Target, a response regulator receiver domain-containing protein from Hyphomicrobiales: MKSPILIVEDDTAVRDSLRMVLEIYGYAVEVFASGEALLTYKNLGGSRCVILDVNLPGASGLETLARMHAEKIAIPAIVVSGRANRDARAQAEKLKALAFFDKPIDIDALLTTLHALGT
Starting binder, a 77-residue minibinder and the first parent: QKRGALEVESKKDKSAVVYPLSPDIIIRDVKYEETDDNVTITLEIDKGGEPKTFRRIIDKDEDKKVSKDDIRIKKLQ

Here is the predicted structure of the unmutated complex.
Amino acid sequence: MKSPILIVEDDTAVRDSLRMVLEIYGYAVEVFASGEALLTYKNLGGSRCVILDVNLPGASGLETLARMHAEKIAIPAIVVSGRANRDARAQAEKLKALAFFDKPIDIDALLTTLHALGT
Amino acid sequence: QKRGALEVESKKDKSAVVYPLSPDIIIRDVKYEETDDNVTITLEIDKGGEPKTFRRIIDKDEDKKVSKDDIRIKKLQ
């Protein structure tokens, strides 16, 4: 049994293609279209890592990460943002995100980050 | 051997993204099946000499604009 990588992204094509890439590389993956859907996931605290797009319907990815901290859910978070966004990067760092990527995501860098989490 | 890649059109970000796959991943076949409700992608690969099949069903109910053209699996030249 593998703890999944969680992806929170509302663009279905982007979300599901990234899911396929990670599954090809052997990761278990669960996907969500909003931070609200993520926060109701029963296995959230037992998951390997969450990849959060900043720009989401409803609560942003950064607001979602802040809520995870308030609920004491301490799984690693990777934050993804469209175009250079210094405020999002600074806030992700304040919230102790494992990594921050601009879109389009450099998949090799993402995979390196995920590999570093171990098995 | 030619590398495989997933090419994705992001409608939210209005951009195209290419996810190159590792050189040891050989794409044998890709099938797309599209209905009113779903896009189904079936991908057959060899990874490290071992055949693997991946199937992904994308539900249009969440994103009624998604089509098979938004996710393309290609061999890079």

Every structure and binding effect described here is a computer prediction; none has been measured at the bench.

## Variant 1: Tyr19 and Ile41

Predict the consequence of methionine in place of Tyr19 together with tyrosine in place of Ile41 for target engagement.

Prediction: Probably weaker engagement, so the parent stays. In the parent, Tyr19, on the binder's second strand, rests against the target's Val21 and Ile107, while Ile41, on the fourth strand, touches the target's Met20. The variant's own contacts cannot be modelled reliably. Perhaps the greasy patch loses some of its fit, but the two mutations cannot be separated.

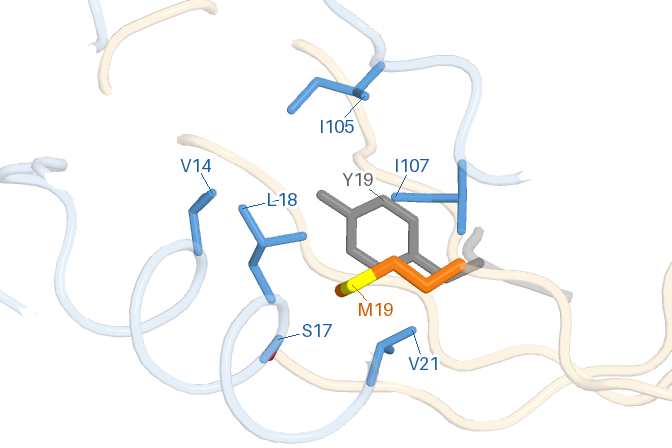
Methionine in place of Tyr19, with the old side chain gray, the new one orange, and target residues including Ser17, Val21 and Ile107 blue. Here and below, any dashes link polar atoms that lie close in one sampled model; the description keeps to bonds found in a majority of the models.

## Variant 2: Ser22

Is proline in place of Ser22 harmful or helpful to the complex with the target?

Prediction: Helpful, and this variant becomes the parent. Ser22 sits in a binder loop, where its backbone hydrogen-bonds to the target's Tyr25. Pro22 gives up that bond but lies against both Ile24 and Tyr25. Nearby, the binder's Arg3 gains a hydrogen bond to Tyr25. A likely reason is that proline's nonpolar ring suits this partly greasy surface better than serine's small polar group.

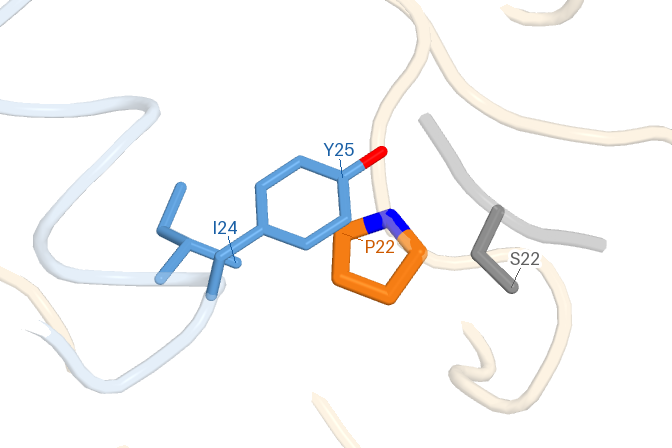
Proline in place of Ser22, beside the target's Ile24 and Tyr25.

## Variant 3: Lys12 and Leu21

What is the expected affinity change for the variant with isoleucine in place of Lys12 and lysine in place of Leu21?

Prediction: A large decrease; the parent stays. Lys12, in a binder loop, forms salt bridges with three target acids, Glu9, Asp10 and Asp53, and its side chain also hydrogen-bonds to the backbone of Asn55. Leu21 contributes a backbone hydrogen bond to Tyr25. The variant's contacts are too uncertain to read. Isoleucine carries no charge to answer those acids, which may explain much of the loss, though Lys21 could share the blame.

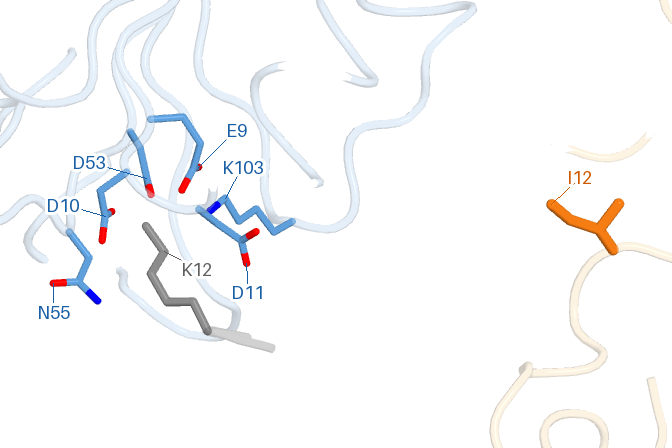
Isoleucine in place of Lys12, laid onto the earlier design's pose, near the target's Glu9, Asp10, Asp53 and Asn55.

## Variant 4: Pro22 and Arg56

Would lysine in place of Pro22, combined with glutamine in place of Arg56, be considered an affinity-maturing change?

Prediction: No, it erodes affinity, and the parent stays. Lys22 still touches Tyr25 and regains a backbone hydrogen bond to it, but loses Ile24. On the fifth strand, Arg56 had a salt bridge with the target's Glu23 while crowding the like-charged Arg19; Gln56 instead touches Asp16 and Met20. Arg3 also loses its hydrogen bond to Tyr25. Trading proline for a charged chain beside Ile24 may cost binding, but this pair alone cannot show which mutation matters.

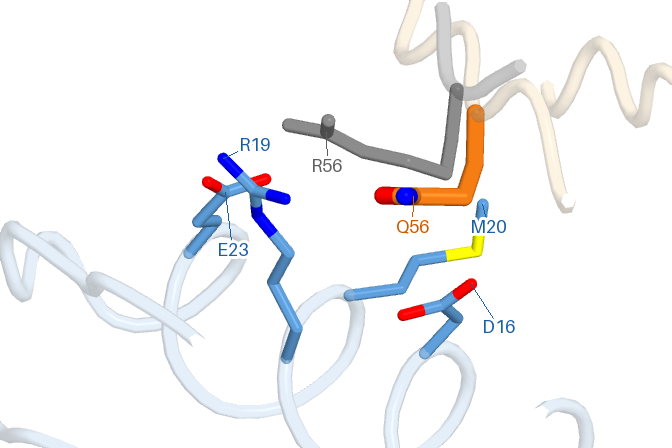
Glutamine in place of Arg56, near the target's Asp16, Arg19, Met20 and Glu23.

## Variant 5: Lys12 to arginine

Should we expect arginine in place of Lys12 to boost binding?

Prediction: No, expect no real change; the parent keeps Lys12. Arg12 holds the salt bridges with Glu9, Asp10 and Asp53 and the hydrogen bond to the backbone of Asn55. It loses the backbone hydrogen bond to Asp11 and the packing there. The shared positive charge probably accounts for the near tie.

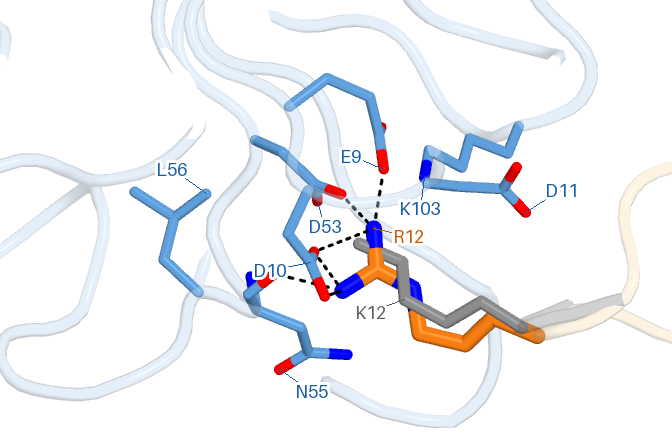
Arginine in place of Lys12, near the target's Glu9, Asp10, Asp53 and Asn55.

## Variant 6: Arg3

Suppose leucine in place of Arg3 were introduced into the binder. What would happen to its binding?

Prediction: It would probably weaken a great deal, so the parent stays. Arg3, in a loop near the binder's start, hydrogen-bonds to the target's Tyr25 and forms a salt bridge with Asp108. Leu3 finds no lasting contact. Leucine can make neither a salt bridge nor a side-chain hydrogen bond, which fits the loss. Some contacts elsewhere disappear too, including Val17 against the target's Pro104.

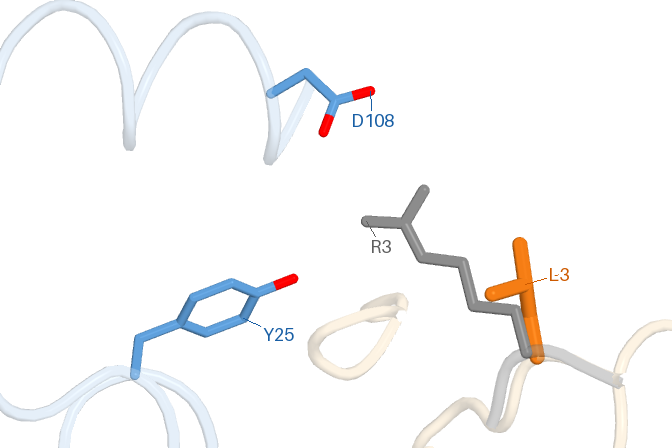
Leucine in place of Arg3, near the target's Tyr25 and Asp108.

## Variant 7: Ser15 and Arg56

Predict the consequence of glutamic acid in place of Ser15 together with glutamine in place of Arg56 for target engagement.

Prediction: Probably stronger engagement, and this variant becomes the parent. Ser15, on the second strand, had no lasting contact; Glu15 now lies against the target's Pro104. Gln56 again exchanges the Glu23 salt bridge and the crowding with Arg19 for contact with Asp16 and Met20. Relief from that like-charge crowding may help. The gain belongs to the pair, since neither mutation is tested alone.

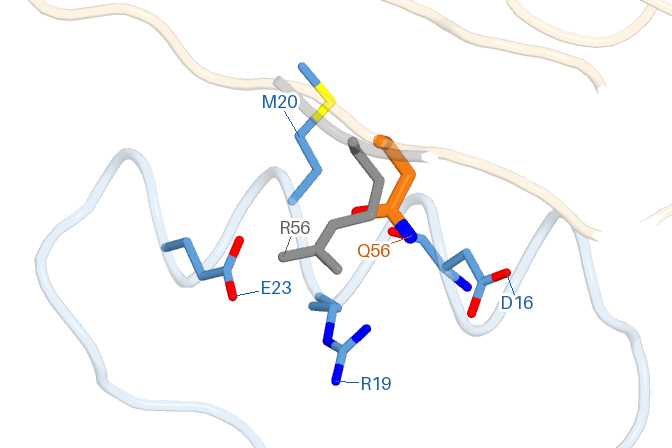
Glutamine in place of Arg56, near the target's Asp16, Arg19, Met20 and Glu23.

## Variant 8: Tyr19 and Pro20

Is isoleucine in place of both Tyr19 and Pro20 harmful or helpful to the complex with the target?

Prediction: Harmful, and severely so; the parent stays. Tyr19 touches the target's Ser17, Leu18, Val21 and Ile107. Its neighbor Pro20 also meets Ile107 and makes a backbone hydrogen bond to Tyr25. No dependable contacts emerge for either isoleucine. Both replacements are nonpolar, so lost greasiness is a poor explanation; the smaller, non-aromatic side chain at 19 may fill the site less well.

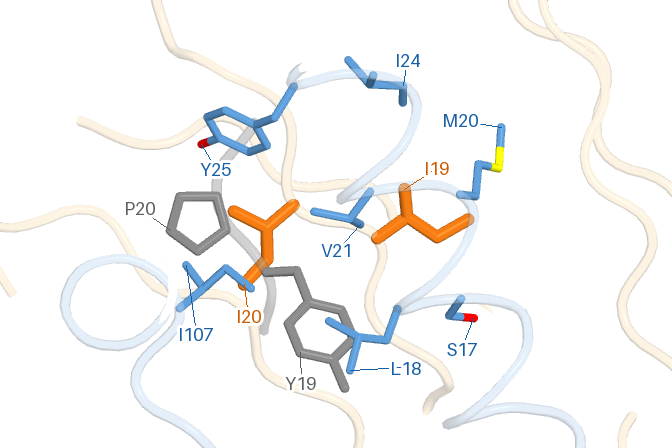
Isoleucine in place of Tyr19 and Pro20, laid onto the earlier design's pose, near the target's Ser17, Val21, Tyr25 and Ile107.

## Variant 9: Lys12 to leucine

What is the expected affinity change for the variant with leucine in place of Lys12?

Prediction: A decrease, so the parent stays. Leu12 keeps the backbone hydrogen bond to the target's Asp11 and still rests against that residue. What vanishes is the side chain's work: the salt bridges with Glu9, Asp10 and Asp53, and the hydrogen bond to the backbone of Asn55. With only this position changed, the missing positive charge is a reasonable explanation.

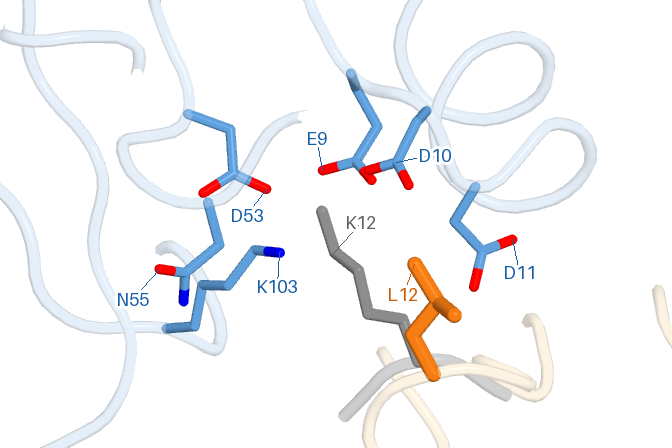
Leucine in place of Lys12, near the target's Glu9, Asp10, Asp11 and Asp53.

## Variant 10: Asp13 and Ala16

Would glutamic acid in place of Asp13, combined with valine in place of Ala16, be considered an affinity-maturing change?

Prediction: Yes, it matures affinity, and this variant becomes the parent. In its loop, Glu13 preserves the salt bridge and packing with the target's Lys103, though it now comes near the like-charged Asp53. Position 16, on the second strand, has no lasting target contact before or after. Elsewhere, Gln56 gains a hydrogen bond to Ser17. These contacts do not clearly explain the gain, and the pair leaves the credit undivided.

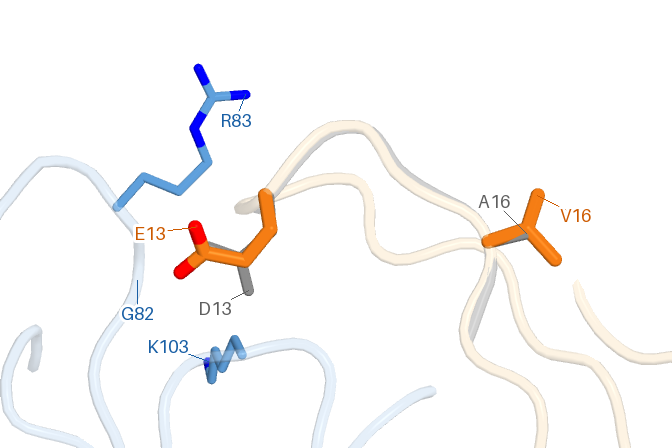
Glutamic acid in place of Asp13 and valine in place of Ala16, near the target's Gly82, Arg83 and Lys103.

## Variant 11: Gln56 to glutamic acid

Should we expect glutamic acid in place of Gln56 to boost binding?

Prediction: No, expect roughly level binding; the parent keeps Gln56. Glu56 gains a salt bridge with the target's Arg19, but loses the hydrogen bond to Ser17 and sits near two like charges, Asp16 and Glu23. The attraction and repulsion may roughly cancel.

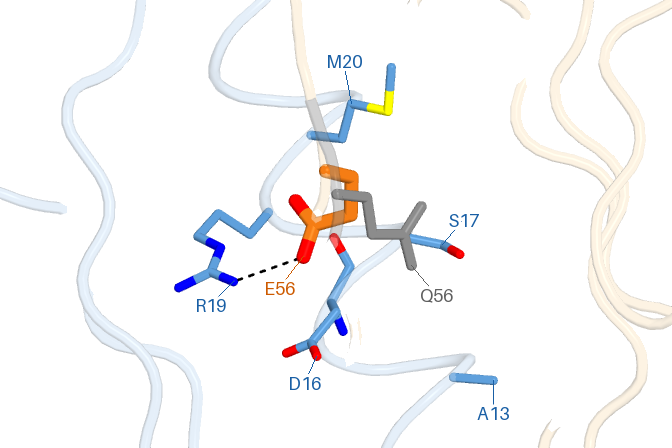
Glutamic acid in place of Gln56, near the target's Asp16, Ser17, Arg19 and Met20.

## Variant 12: Pro20 and Ile71

Suppose lysine in place of Pro20 and tyrosine in place of Ile71 were introduced into the binder. What would happen to its binding?

Prediction: It would probably weaken severely, leaving the parent in place. Lys20 keeps the backbone hydrogen bond to Tyr25 but no longer touches Ile107. On the sixth strand, Tyr71 actually meets the target's Ala13 more firmly than Ile71 did. A charged chain is a poor match for Ile107, a plausible part of the cost, but the mutations are not separated.

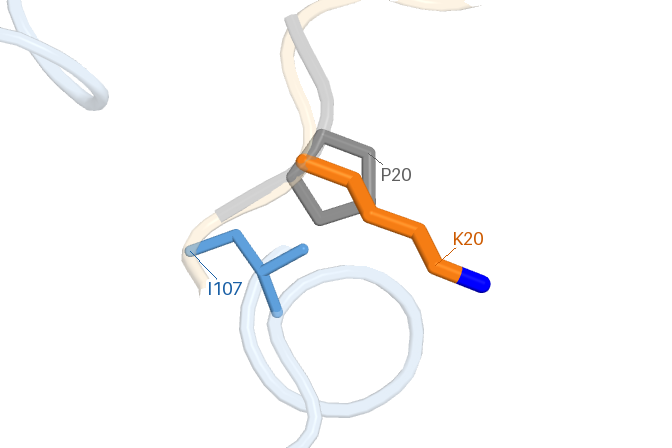
Lysine in place of Pro20, near the target's Ile107.

## Variant 13: Lys11 and Lys12

Predict the consequence of proline in place of Lys11 together with arginine in place of Lys12 for target engagement.

Prediction: Probably much weaker engagement; the parent stays. Lys11's backbone hydrogen bond to the target's Asp11 is gone, and Pro11 makes only a glancing contact there. Arg12 keeps just its salt bridge with Asp10, and neighboring Glu13 loses Lys103. Since arginine at 12 was about neutral alone in an earlier parent, Pro11 is the likelier source of trouble, though not a proven one.

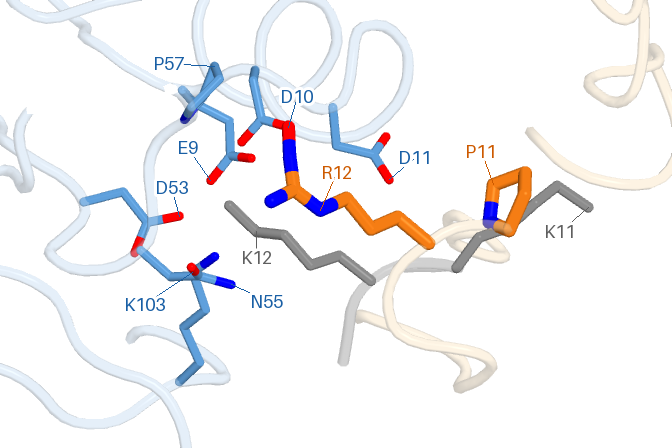
Proline in place of Lys11 and arginine in place of Lys12, near the target's Glu9, Asp10, Asp11 and Lys103.

## Variant 14: Pro22 to isoleucine

Is isoleucine in place of Pro22 harmful or helpful to the complex with the target?

Prediction: Harmful, by a wide margin, so the parent stays. Pro22 rests against the target's Ile24 and Tyr25, whereas the placement of Ile22 is too uncertain to interpret. Isoleucine is nonpolar too, so greasiness alone evidently does not satisfy this position. The contacts do not say what else is missing.

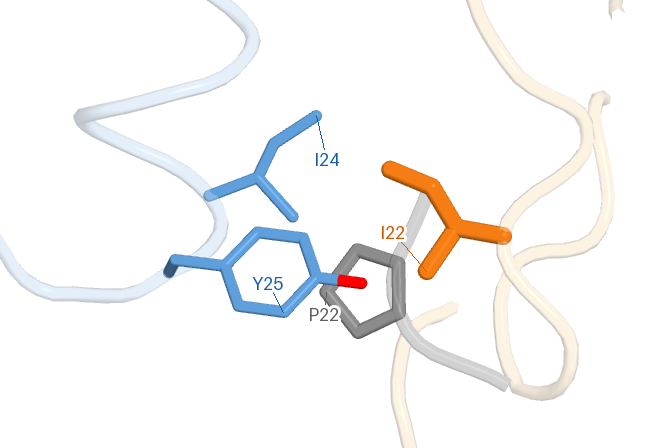
Isoleucine in place of Pro22, beside the target's Ile24 and Tyr25.

## Variant 15: Ser10 and Ile58

What is the expected affinity change for the variant with asparagine in place of both Ser10 and Ile58?

Prediction: A large decrease; the parent stays. Ser10, on the first strand, loses its hydrogen bond to the target's Asp11 when it becomes Asn10, which leans on Val14 instead. On the fifth strand, Ile58 packs against Ala13, while Asn58 only grazes Thr12 and Asp16. Polar asparagine probably suits the spot beside Ala13 poorly, but either mutation could contribute.

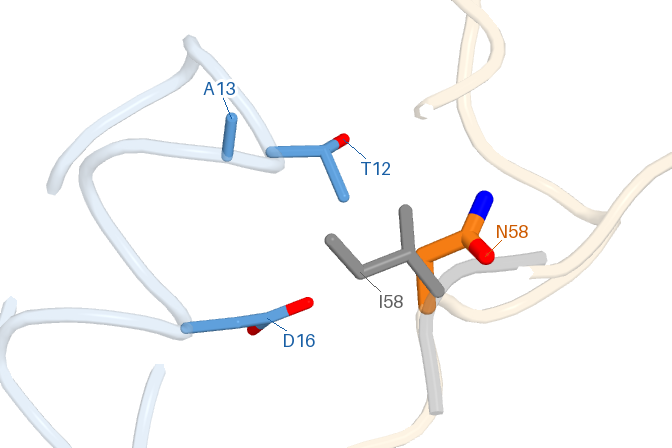
Asparagine in place of Ile58, near the target's Thr12, Ala13 and Asp16.

## Variant 16: Glu13 and Ile58

Would arginine in place of Glu13, combined with valine in place of Ile58, be considered an affinity-maturing change?

Prediction: No, it erodes affinity badly, and the parent stays. Arg13 swaps a salt bridge with the target's Lys103 for like-charge crowding against it, although it gains one with Glu9. Meanwhile, Lys12 loses its own link to Glu9. Val58 still packs on Ala13 and adds Thr12 and Asp16. The reversed charge at 13 is therefore the more suspect change, without being isolated.

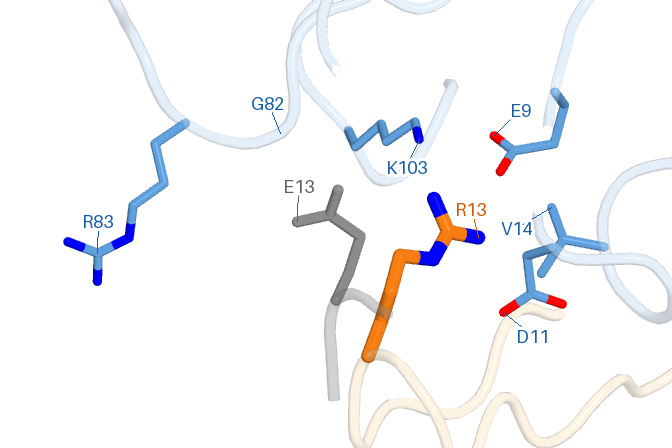
Arginine in place of Glu13, near the target's Glu9, Asp11 and Lys103.

## Variant 17: Lys11 and Glu15

Should we expect phenylalanine in place of Lys11 and aspartic acid in place of Glu15 to boost binding?

Prediction: No, expect a steep decline; the parent stays. Lys11 offers the target's Asp11 a backbone hydrogen bond, and Glu15 lies against Pro104. Neither new residue has contacts that can be trusted. Asp15 keeps the charge on a shorter side chain, which might reach Pro104 less well, but the contacts leave the size of the loss unexplained.

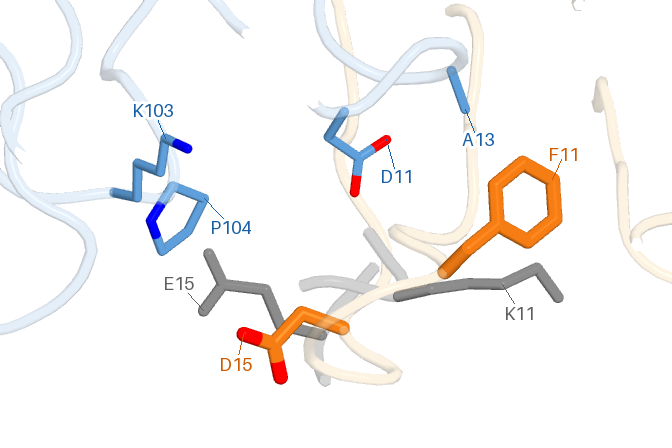
Phenylalanine in place of Lys11 and aspartic acid in place of Glu15, near the target's Asp11, Lys103 and Pro104.

## Variant 18: Glu13 and Gln56

Suppose glutamine in place of Glu13 and histidine in place of Gln56 were introduced into the binder. What would happen to its binding?

Prediction: It would probably weaken sharply, so the parent stays. Gln13 has no charge to pair with the target's Lys103 and scarcely meets it. His56 gives up Asp16 and the hydrogen bond to Ser17 for contact with Arg19 and Met20. Losing the charge pair at 13 is a sensible suspect, but His56 may matter as well.

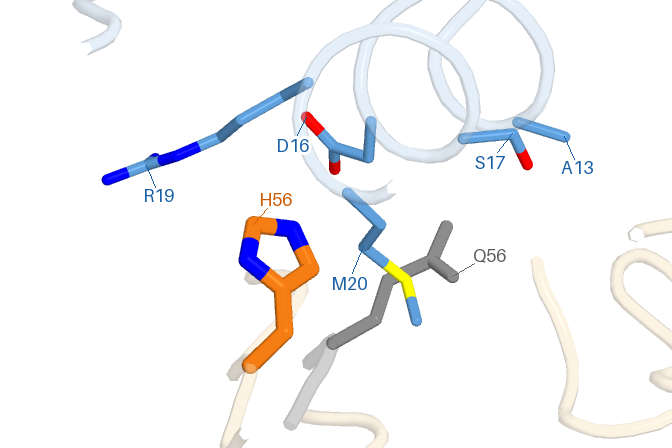
Histidine in place of Gln56, near the target's Asp16, Ser17, Arg19 and Met20.

The best design overall is therefore variant 10, predicted to bind far better than the starting binder. It carries Glu13, Glu15, Val16, Pro22 and Gln56: QKRGALEVESKKEKEVVVYPLPPDIIIRDVKYEETDDNVTITLEIDKGGEPKTFRQIIDKDEDKKVSKDDIRIKKLQ

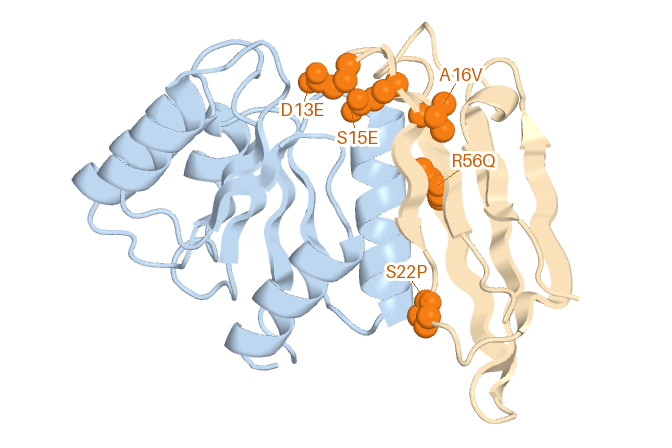
The whole final complex, with the target pale blue, the binder pale orange, and the side chains that differ from the start shown as orange spheres.

## What this target wants from a binder

The predictions favor matching charge first. Position 12 needs a positive side chain facing Glu9, Asp10 and Asp53: lysine and arginine come out about even, while leucine alone loses. Arg3 deserves keeping for Tyr25 and Asp108. Position 13 appears to want an acid facing Lys103; arginine and glutamine there both appear in losing pairs.

Around Ile24, Tyr25 and Ile107, the predictions favor Tyr19, Pro20 and Pro22. Proline at 22 beats both serine and isoleucine in single changes, so shape seems to matter alongside greasiness. The case for Tyr19 and Pro20 rests on paired changes only.

At position 56, glutamine and glutamic acid are nearly level; histidine is doubtful. Keeping Ser10, Lys11, Glu15 and Ile58 is the cautious choice, since their replacements lost only in pairs. Above all, avoid removing the positive charge at 12 or 3, and be wary of placing one at 13, 20 or 22.